# Side chains at the interface of a minibinder and ribonuclease D

The starting design is an 84-residue minibinder that lays its β-sheet against the 3'-5' exonuclease domain of ribonuclease D from Jannaschia sp.

Target sequence: HTITTTDELAAYCARAATQPYVTVDTEFLRERTYFAQLCLVQVAMPGTDDTDAVLIDPLAEGLSLEPLYELFRNVNVVKVFHAARQDLEIFFVEGGLVPTPLFDTQVAAMVCGFGDQVGYETLVRRIAKANLDKSSRFTDWSRRPLSDAQKVYALADVTYLREIYEYLSAEL

Starting binder sequence: REVLRHHRRGYYTAIVIAAEDAAAVVEELVEETLARHDADVERDPEGNRVTLSSPDAKLVIVIYPLVGPPGEPPVVVVAAVRRR

Predicted complex (target, then binder):
């Protein structure tokens, strides 16, 4: 499901606000020398049902990300990323905030025996026992409509991250 | 601002601080760890990761410098993670 209106986003974020964590990722375009343009935000709630994972289209006309920023400020919900620095900078530039509390699975993996700077695909393989299709990774994320392959790829970046977070947080 | 501390059990914590305060916060955590453990300290060449290792514990501190929009001072996220 792709969220394109503020009312849809607010409804999703109200449900997410009751959860102990959400997983988050972004897709963006980087011009040669300038700020990254945010093209897509992916969010998933804990659960066994992939319907709790959504795409948020920040390029949709009239969509305000303010409900998402309220979720990012909500100290009762952990925001889980993998290799977060770029994502955090984009949200700091775009929204003037840093998601808090933060959990970066690449950082946690360093003390859990996965090595330094481990890739998301490695954690998906080793922890979630799945293999990612990375063929859409370097596509044009500003295009509309997004292809079905792009949507599947983008959702996979947050759905497997739920199991990875639960595993790594339990190992600490 | 939360205080970063070592515990007997593992933990993950991350805080957002002014960029000018980052070095002091990181070095305080390193000093606290070395006061309690005989650990080896490894620093990455870019200054964005410090690893403290002993036979019975590992602490990793990661520093995320974030550039803000024009007119915003830069911030740093300091993430500290330990397993026991």
């Amino acid at each position: 499901h792709t969220i394109t209106t503020t009312d849809e986003l607010a409804a999703y974020c109200a449900r997410a606000a009751t959860q102990p964590y959400v997983t988050v990722d972004t897709e963006f375009l980087r011009e040669r020398t300038y700020f990254a343009q945010l093209c897509l935000v992916q969010v998933a709630m804990p659960g066994t049902d992939d319907t709790d994972a959504v795409l948020i289209d920040p390029l949709a006309e009239g969509l305000s990300l303010e409900p998402l920023y309220e979720l990012f400020r909500n100290v009762n919900v952990v925001k889980v990323f993998h290799a977060a620095r770029q994502d955090l900078e984009i949200f700091f530039v775009e929204g003037g905030l840093v998601p808090t509390p933060l959990f970066d699975t690449q950082v946690a993996a360093m003390v859990c025996g996965f090595g330094d700077q481990v890739g998301y695909e490695t954690l998906v393989r080793r922890i979630a026992k799945a293999n990612l299709d990375k063929s859409s990774r370097f596509t044009d994320w500003s295009r509309r409509p997004l292809s079905d392959a792009q949507k599947v790829y983008a959702l996979a970046d947050v759905t497997y991250l739920r199991e990875i977070y639960e595993y790594l947080s339990a190992e600490l | 601002r939360e205080v970063l501390r070592h515990h007997r059990r593992g933990y993950y914590t991350a805080i957002v601080i002014a960029a000018e305060d980052a070095a002091a916060v990181v070095e305080e955590l390193v000093e606290e760890t070395l006061a309690r453990h005989d650990a080896d300290v490894e620093r990455d060449p870019e200054g964005n990761r410090v690893t403290l290792s002993s036979p019975d514990a590992k602490l990793v501190i990661v520093i995320y410098p974030l550039v803000g929009p024009p007119g915003e001072p830069p911030v740093v996220v300091v993430a500290a993670v330990r397993r026991r």

All structures and binding changes described here are a computational model's predictions, not experimental observations.

At the centre, binder Tyr12 rests against target Phe103, Asp104 and Val107, while binder Val60, Val62 and Val81 cover a hydrophobic helical patch formed by target Val107, Met110 and Val111. Binder Tyr64 and Leu66 meet another helix, which carries target Arg85, Leu88 and Glu89. Salt bridges join binder Arg49 to target Asp116 and binder Arg83 to target Glu171.

Each trial mutates the incumbent, the best design so far, and is compared with it.

## Trial 1: H7L, Y12F, V26I, V67R

This variant is predicted to bind the target less well. Binder Phe12 keeps tyrosine's hydrophobic neighbours but lacks the hydroxyl that bonds to the target's Asp104 backbone, and binder Lys58 loses its hold on target Met110 and Val111. Binder Arg67 adds a salt bridge to target Glu89, while binder positions 7 and 26 make no lasting contact before or after. No single mutation can be blamed, and the starting design stays.

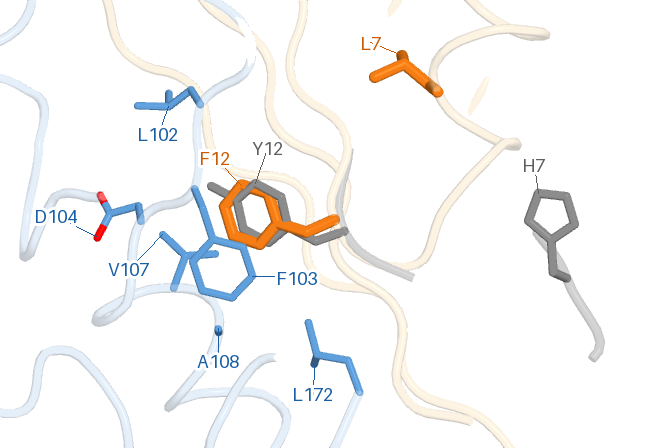
Y12F and H7L with target Leu102, Phe103, Asp104 and Val107, showing old side chains in gray, new ones in orange and target residues in blue. Dashes in these pictures mark polar contacts in a single prediction; the text goes by what most predictions agree on, which may be fewer bonds.

## Trial 2: R49L, P65E, P69L, P73R

The predicted effect on binding is neutral. Binder Leu49 still touches target Met110 but cannot form arginine's salt bridge with Asp116. Binder position 69 trades target Val93 for Phe35, and positions 65 and 73 remain peripheral. New contacts from the binder's first strand may offset the losses. Nothing is carried forward.

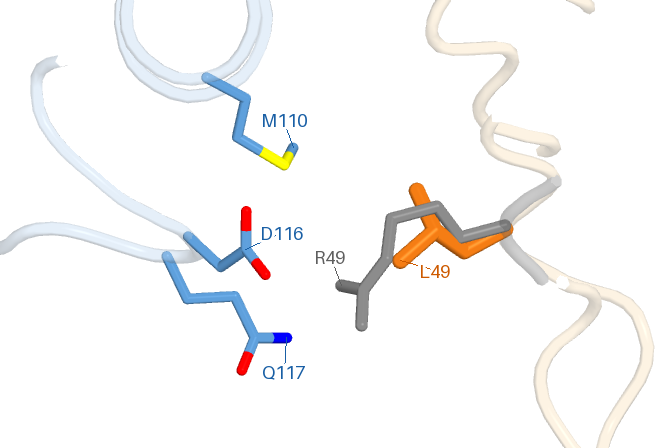
R49L with target Met110, Asp116 and Gln117.

## Trial 3: A14V, V67R

I'd call this pair a winner for predicted binding. Binder Val14 offers target Leu102 more hydrophobic surface than alanine does, and its branched side chain suits a strand. In a binder loop, Arg67 keeps valine's backbone hydrogen bond to target Glu89, adds a salt bridge to it, and reaches target Tyr34 and Phe35, although the like-charged target Arg30 is close.

V67R also appears in the losing first trial, so its company evidently matters. Both mutations enter the incumbent.

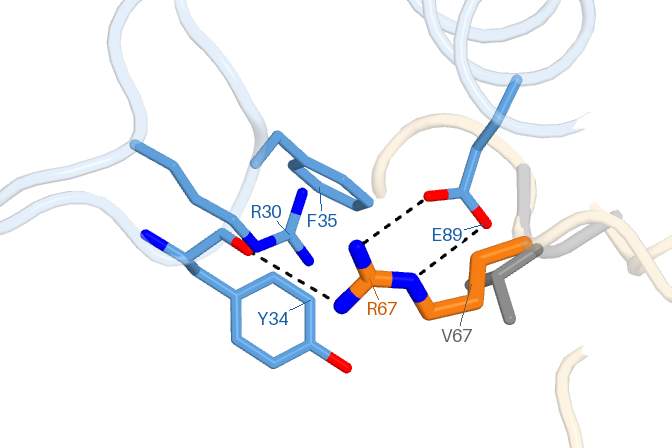
V67R with target Arg30, Tyr34, Phe35 and Glu89.

## Trial 4: R5A, N48D, A79H

For this variant, modelled binding improves. Binder Asn48 already lies against target Arg85, and the similarly sized aspartate turns that contact into a salt bridge. On strand 6, binder His79 reaches target Leu102 and Val107, where alanine makes no steady contact. These gains plausibly outweigh the looser contact of binder Ala5 with target Thr100 and the lost hydrogen bond from binder Tyr64 to target Asp104. All three mutations are kept.

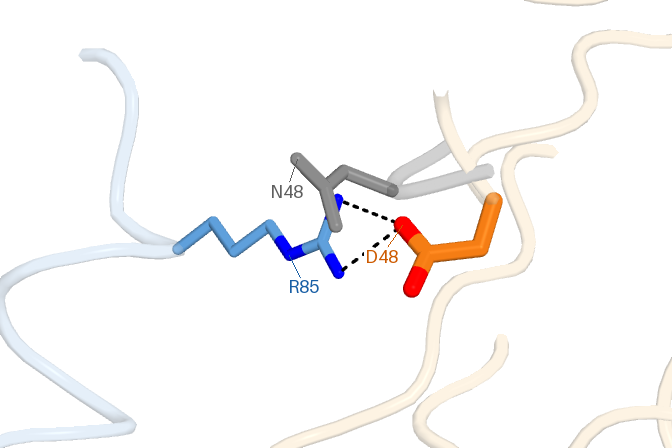
N48D with target Arg85, the old binder laid onto the new pose.

## Trial 5: Y12F, V14T

The computed verdict on binding is neutral. Binder Phe12 gives up the hydrogen bond to target Asp104 and moves toward target Val78 and Pro101. Binder Thr14, shaped like valine, stays against target Leu102 and gains a hydrogen bond to its backbone, perhaps compensating. The incumbent stands.

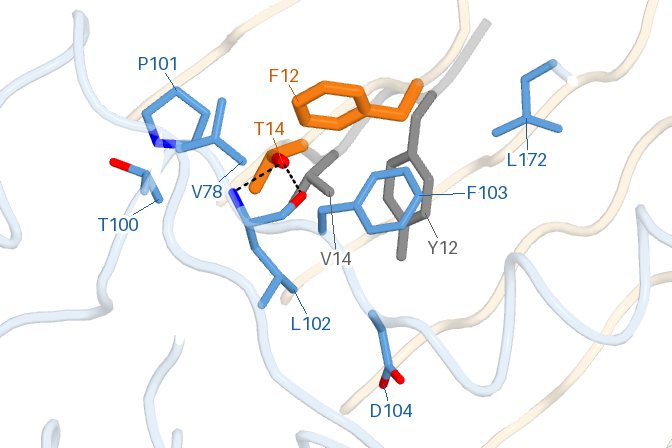
Y12F and V14T with target Val78, Thr100, Leu102, Phe103 and Asp104.

## Trial 6: P65L, R67V, P73V

I'd count this set a loser for predicted binding. Binder Leu65 preserves the backbone hydrogen bond to target Arg85, and binder position 73 still only grazes target Phe92. The likeliest cause is therefore binder Val67, which is short and uncharged and loses arginine's bonds to target Glu89 and Tyr34. The incumbent keeps its arginine.

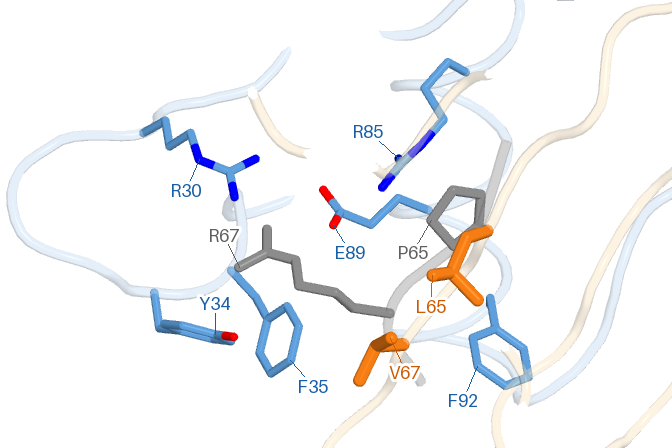
R67V and P65L with target Tyr34, Phe35, Arg85 and Glu89.

## Trial 7: H7N, Y12V

This variant is expected to bind about as well as the incumbent. Binder Asn7 retains histidine's hydrogen bond to target Thr100 and its contact with Pro101. Binder Val12 keeps only target Phe103 from tyrosine's broad footprint. The contacts do not explain why that loss costs so little, but it warns against assuming that a well-connected residue is essential. Neither mutation is kept.

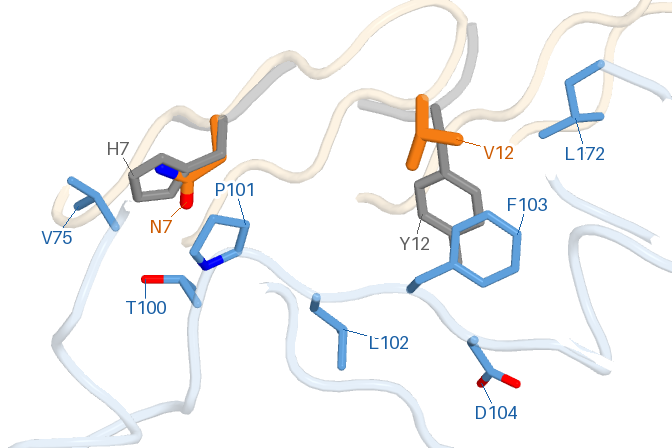
Y12V and H7N with target Thr100, Pro101, Phe103 and Asp104.

## Trial 8: H7L, I15E, R49E, R67V

The call on predicted binding is strongly unfavorable. Binder Val67 again loses the salt bridge to target Glu89, binder Glu49 loses the one to target Asp116, and binder Leu7 cannot replace histidine's hydrogen bond to target Thr100. Binder position 15, previously out of contact, now brings a charge against hydrophobic target Val98. The whole binder also shifts, which makes blame hard to divide. The incumbent is unchanged.

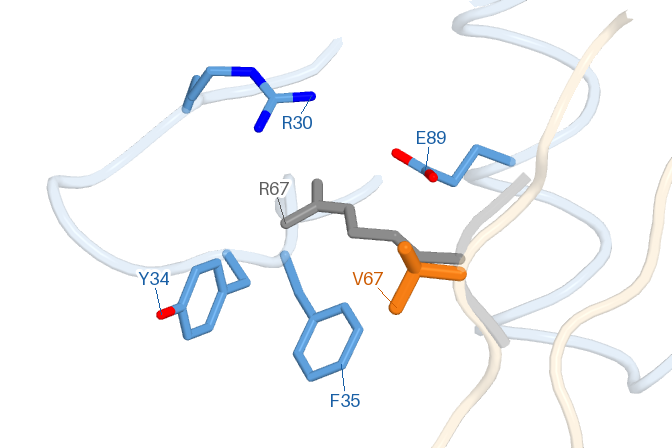
R67V with target Arg30, Tyr34, Phe35 and Glu89.

## Trial 9: Y11G, R49E, L59R, V60A

I'd call this combination a winner for modelled binding. Reversing the charge at binder position 49 switches its partner from target Asp116 to target Arg85, which binder Asp48 already engages. Binder Gly11 largely withdraws from target Leu172, as binder Ala60 does from target Met110 and Val111, and binder position 59 stays marginal. Elsewhere, binder Arg84 gains a backbone-to-backbone hydrogen bond with target Glu171.

The new polar contacts may outweigh the lost packing, though trial 8 shows that R49E guarantees neither the new bridge nor a gain. All four mutations join the incumbent.

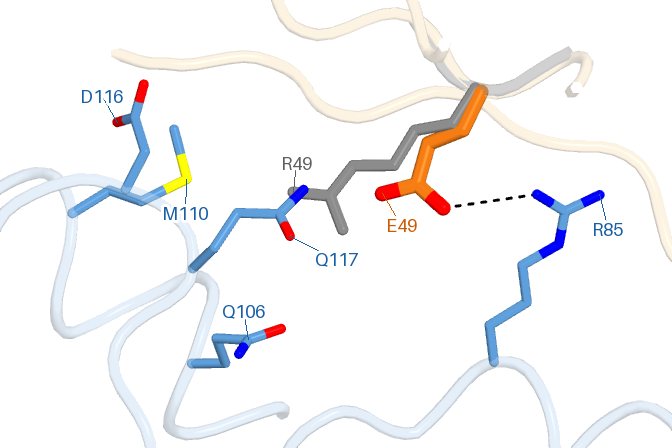
R49E with target Arg85, Met110, Asp116 and Gln117.

## Trial 10: Y64G, R84H

Predicted binding is about the same for this variant. Glycine removes the binder ring that lies against target Arg85 and Leu88. Binder His84 preserves the hydrogen bonds to the backbone of target Ala170 and Glu171. New contacts from binder His7 to target Leu102 and from binder Leu66 to target Phe92 may make up for the missing ring. The incumbent stays.

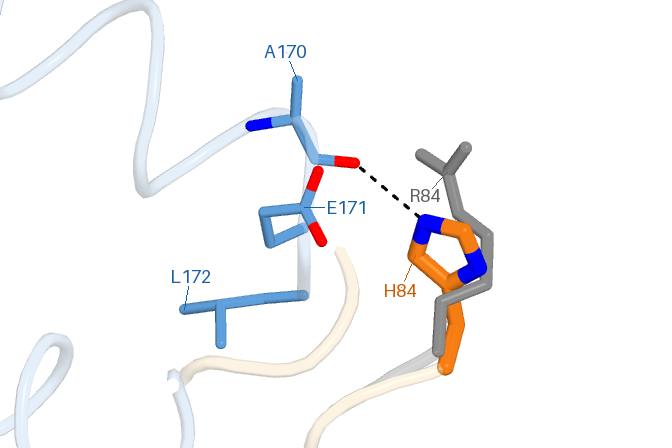
R84H with target Ala170, Glu171 and Leu172.

## Trial 11: R9W, S53W, A57I, K58S

The modelled effect on binding comes out neutral. Binder Trp9 exchanges a hydrogen bond to the target's Val75 backbone for contact with target Tyr165 and Ser169. Binder Trp53 settles against target Met110 and Asp116, while binder positions 57 and 58 remain at the fringe. The extra aromatic surface brings no net benefit in this set, which is dropped.

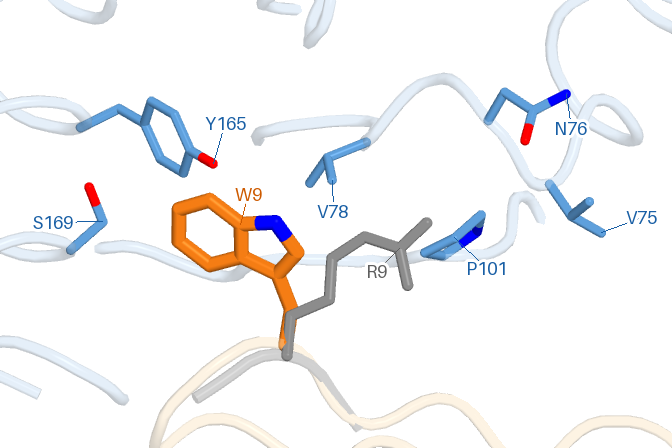
R9W with target Val75, Val78, Tyr165 and Ser169.

## Trial 12: Y12F, D48L, E49R, K58R

I'd rate these mutations neutral for predicted binding. Binder positions 48 and 49 give up their salt bridges to target Arg85, but binder Arg49 and Thr51 now engage target Asp116, possibly an even exchange. Binder Phe12 keeps tyrosine's packing without its hydrogen bond, and binder Arg58 only brushes target Val111. None is adopted.

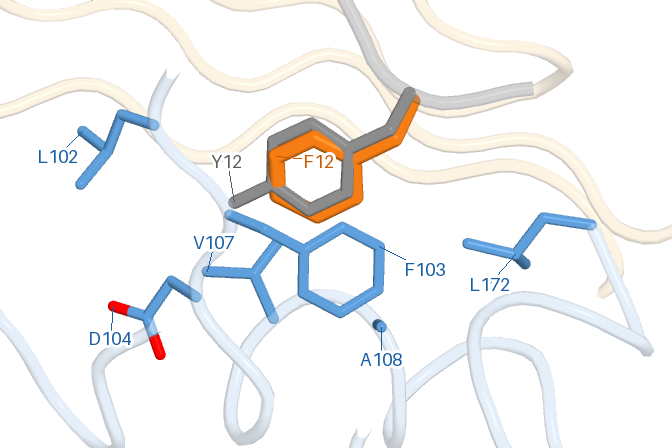
Y12F with target Phe103, Asp104, Val107, Ala108 and Leu172.

## Trial 13: Y12F, E49R, A60V, P70D

For this variant, the interface is predicted to be weaker. Binder Asp70 loses proline's contact with target Phe35, and binder Phe12 slips away from target Val107, Ala108 and Leu172. Binder Arg49 returns to target Asp116 and binder Val60 regains target Met110 and Val111, but binder Arg83 loses its salt bridge to target Glu171.

Because Y12F and E49R are tolerated in trial 12, suspicion falls on P70D, A60V or the combination. The incumbent holds.

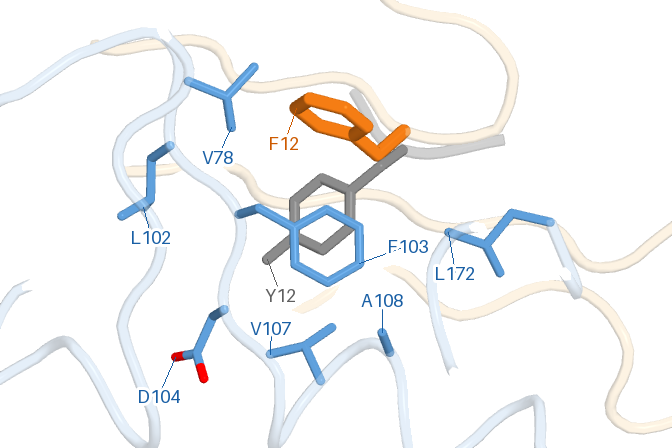
Y12F with target Val78, Leu102, Phe103, Val107 and Leu172.

## Trial 14: D48R, R82E

The prediction for binding is neutral. Binder Arg48 places a positive charge near target Arg85 but also forms a salt bridge with target Glu89, so the new attraction may offset the cost. Binder position 82 hardly meets the target with either charge. The pair is set aside.

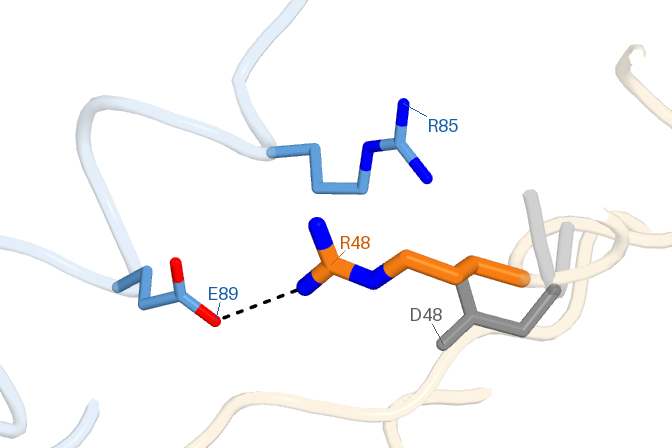
D48R with target Arg85 and Glu89.

## Trial 15: Y12F, A57S

I'd call this pair neutral for computed binding. Binder Phe12 has the same packing partners as tyrosine, and binder position 57 still only skims target Met110 and Val111. This is the cleanest test of the tyrosine hydroxyl, and it suggests that the hydrogen bond to target Asp104 contributes little. The incumbent remains.

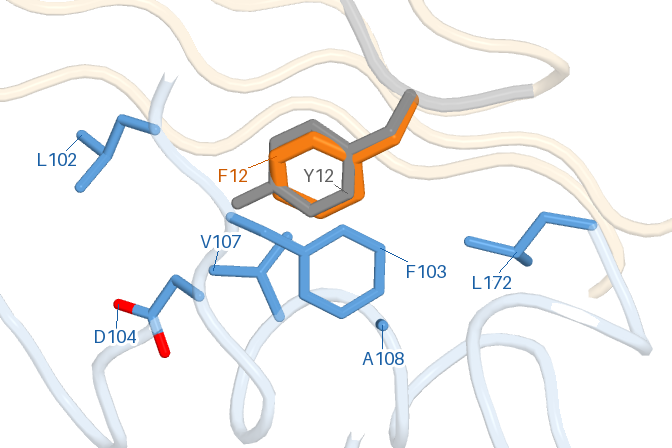
Y12F with target Leu102, Phe103, Asp104, Val107 and Ala108.

## Trial 16: Y12N, R59Y, V62Y, R67M

This variant is modelled to bind worse. Binder Met67 is long but uncharged and loses the bonds to target Glu89, suggesting that length alone cannot replace arginine. Binder Asn12 sheds most of tyrosine's packing while bonding to the target's Leu102 backbone, and binder Tyr62 loses target Met110, so either may share the blame. Binder position 59 stays peripheral, and the set is rejected.

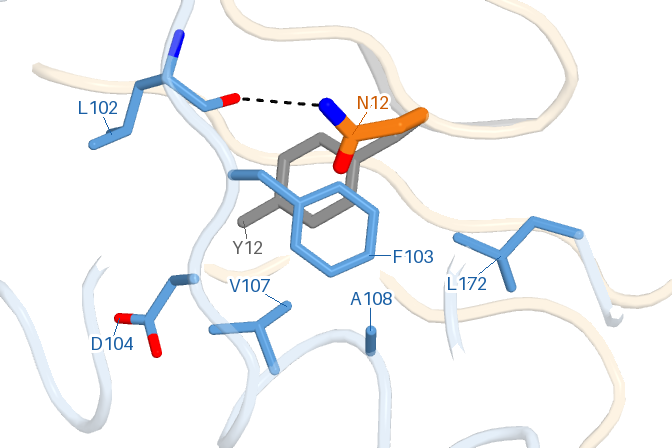
Y12N with target Leu102, Phe103, Asp104 and Val107.

## The best design

Final binder sequence: REVLAHHRRGGYTVIVIAAEDAAAVVEELVEETLARHDADVERDPEGDEVTLSSPDAKRAIVIYPLRGPPGEPPVVVVHAVRRR

The incumbent from trial 9 ranks highest, carrying R5A, Y11G, A14V, N48D, R49E, L59R, V60A, V67R and A79H. It is predicted to bind far better than the start, and its interface is modelled with confidence.

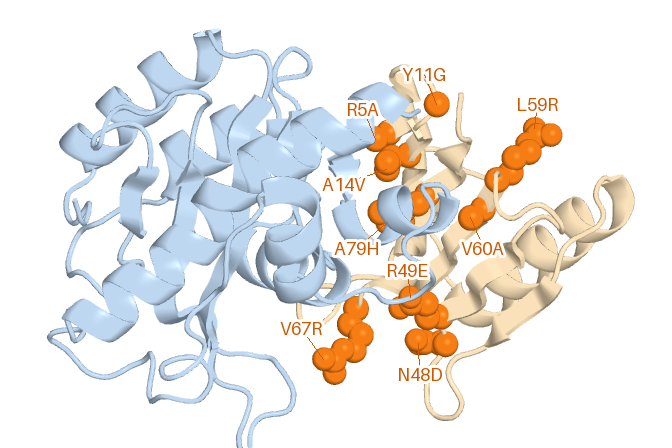
The final complex, with the target in pale blue, the binder in pale orange and side chains that differ from the start as orange spheres.

## What this target wants

The predictions favor a largely hydrophobic sheet face over target Leu102, Phe103, Val107, Met110 and Val111, supplied here by binder Tyr12, Val14, Val62, His79 and Val81. Binder Leu66, Pro69 and Pro70 extend this cover to target Leu88, Phe92 and Phe35, respectively. More bulk is not automatically better: the best design has alanine at binder position 60, and variants that add tryptophans, remove the ring at 64 or put valine at 12 come out level.

Among polar contacts, the best-supported preference is arginine at binder position 67, paired with target Glu89. Every variant that removes it ranks lower, although it is never changed alone. Acidic residues at binder positions 48 and 49 suit target Arg85, but arginines reaching target Glu89 or Asp116 can serve about as well. At the edges, the favored design has a hydrogen-bonding side chain at binder position 7 for target Thr100, and binder Arg83 for target Glu171.

The predictions chiefly argue against an uncharged residue at binder position 67. More tentatively, since these mutations come only in losing groups, they discourage acids at binder positions 15 and 70 near hydrophobic target surface, asparagine at 12 and a bulky ring at 62.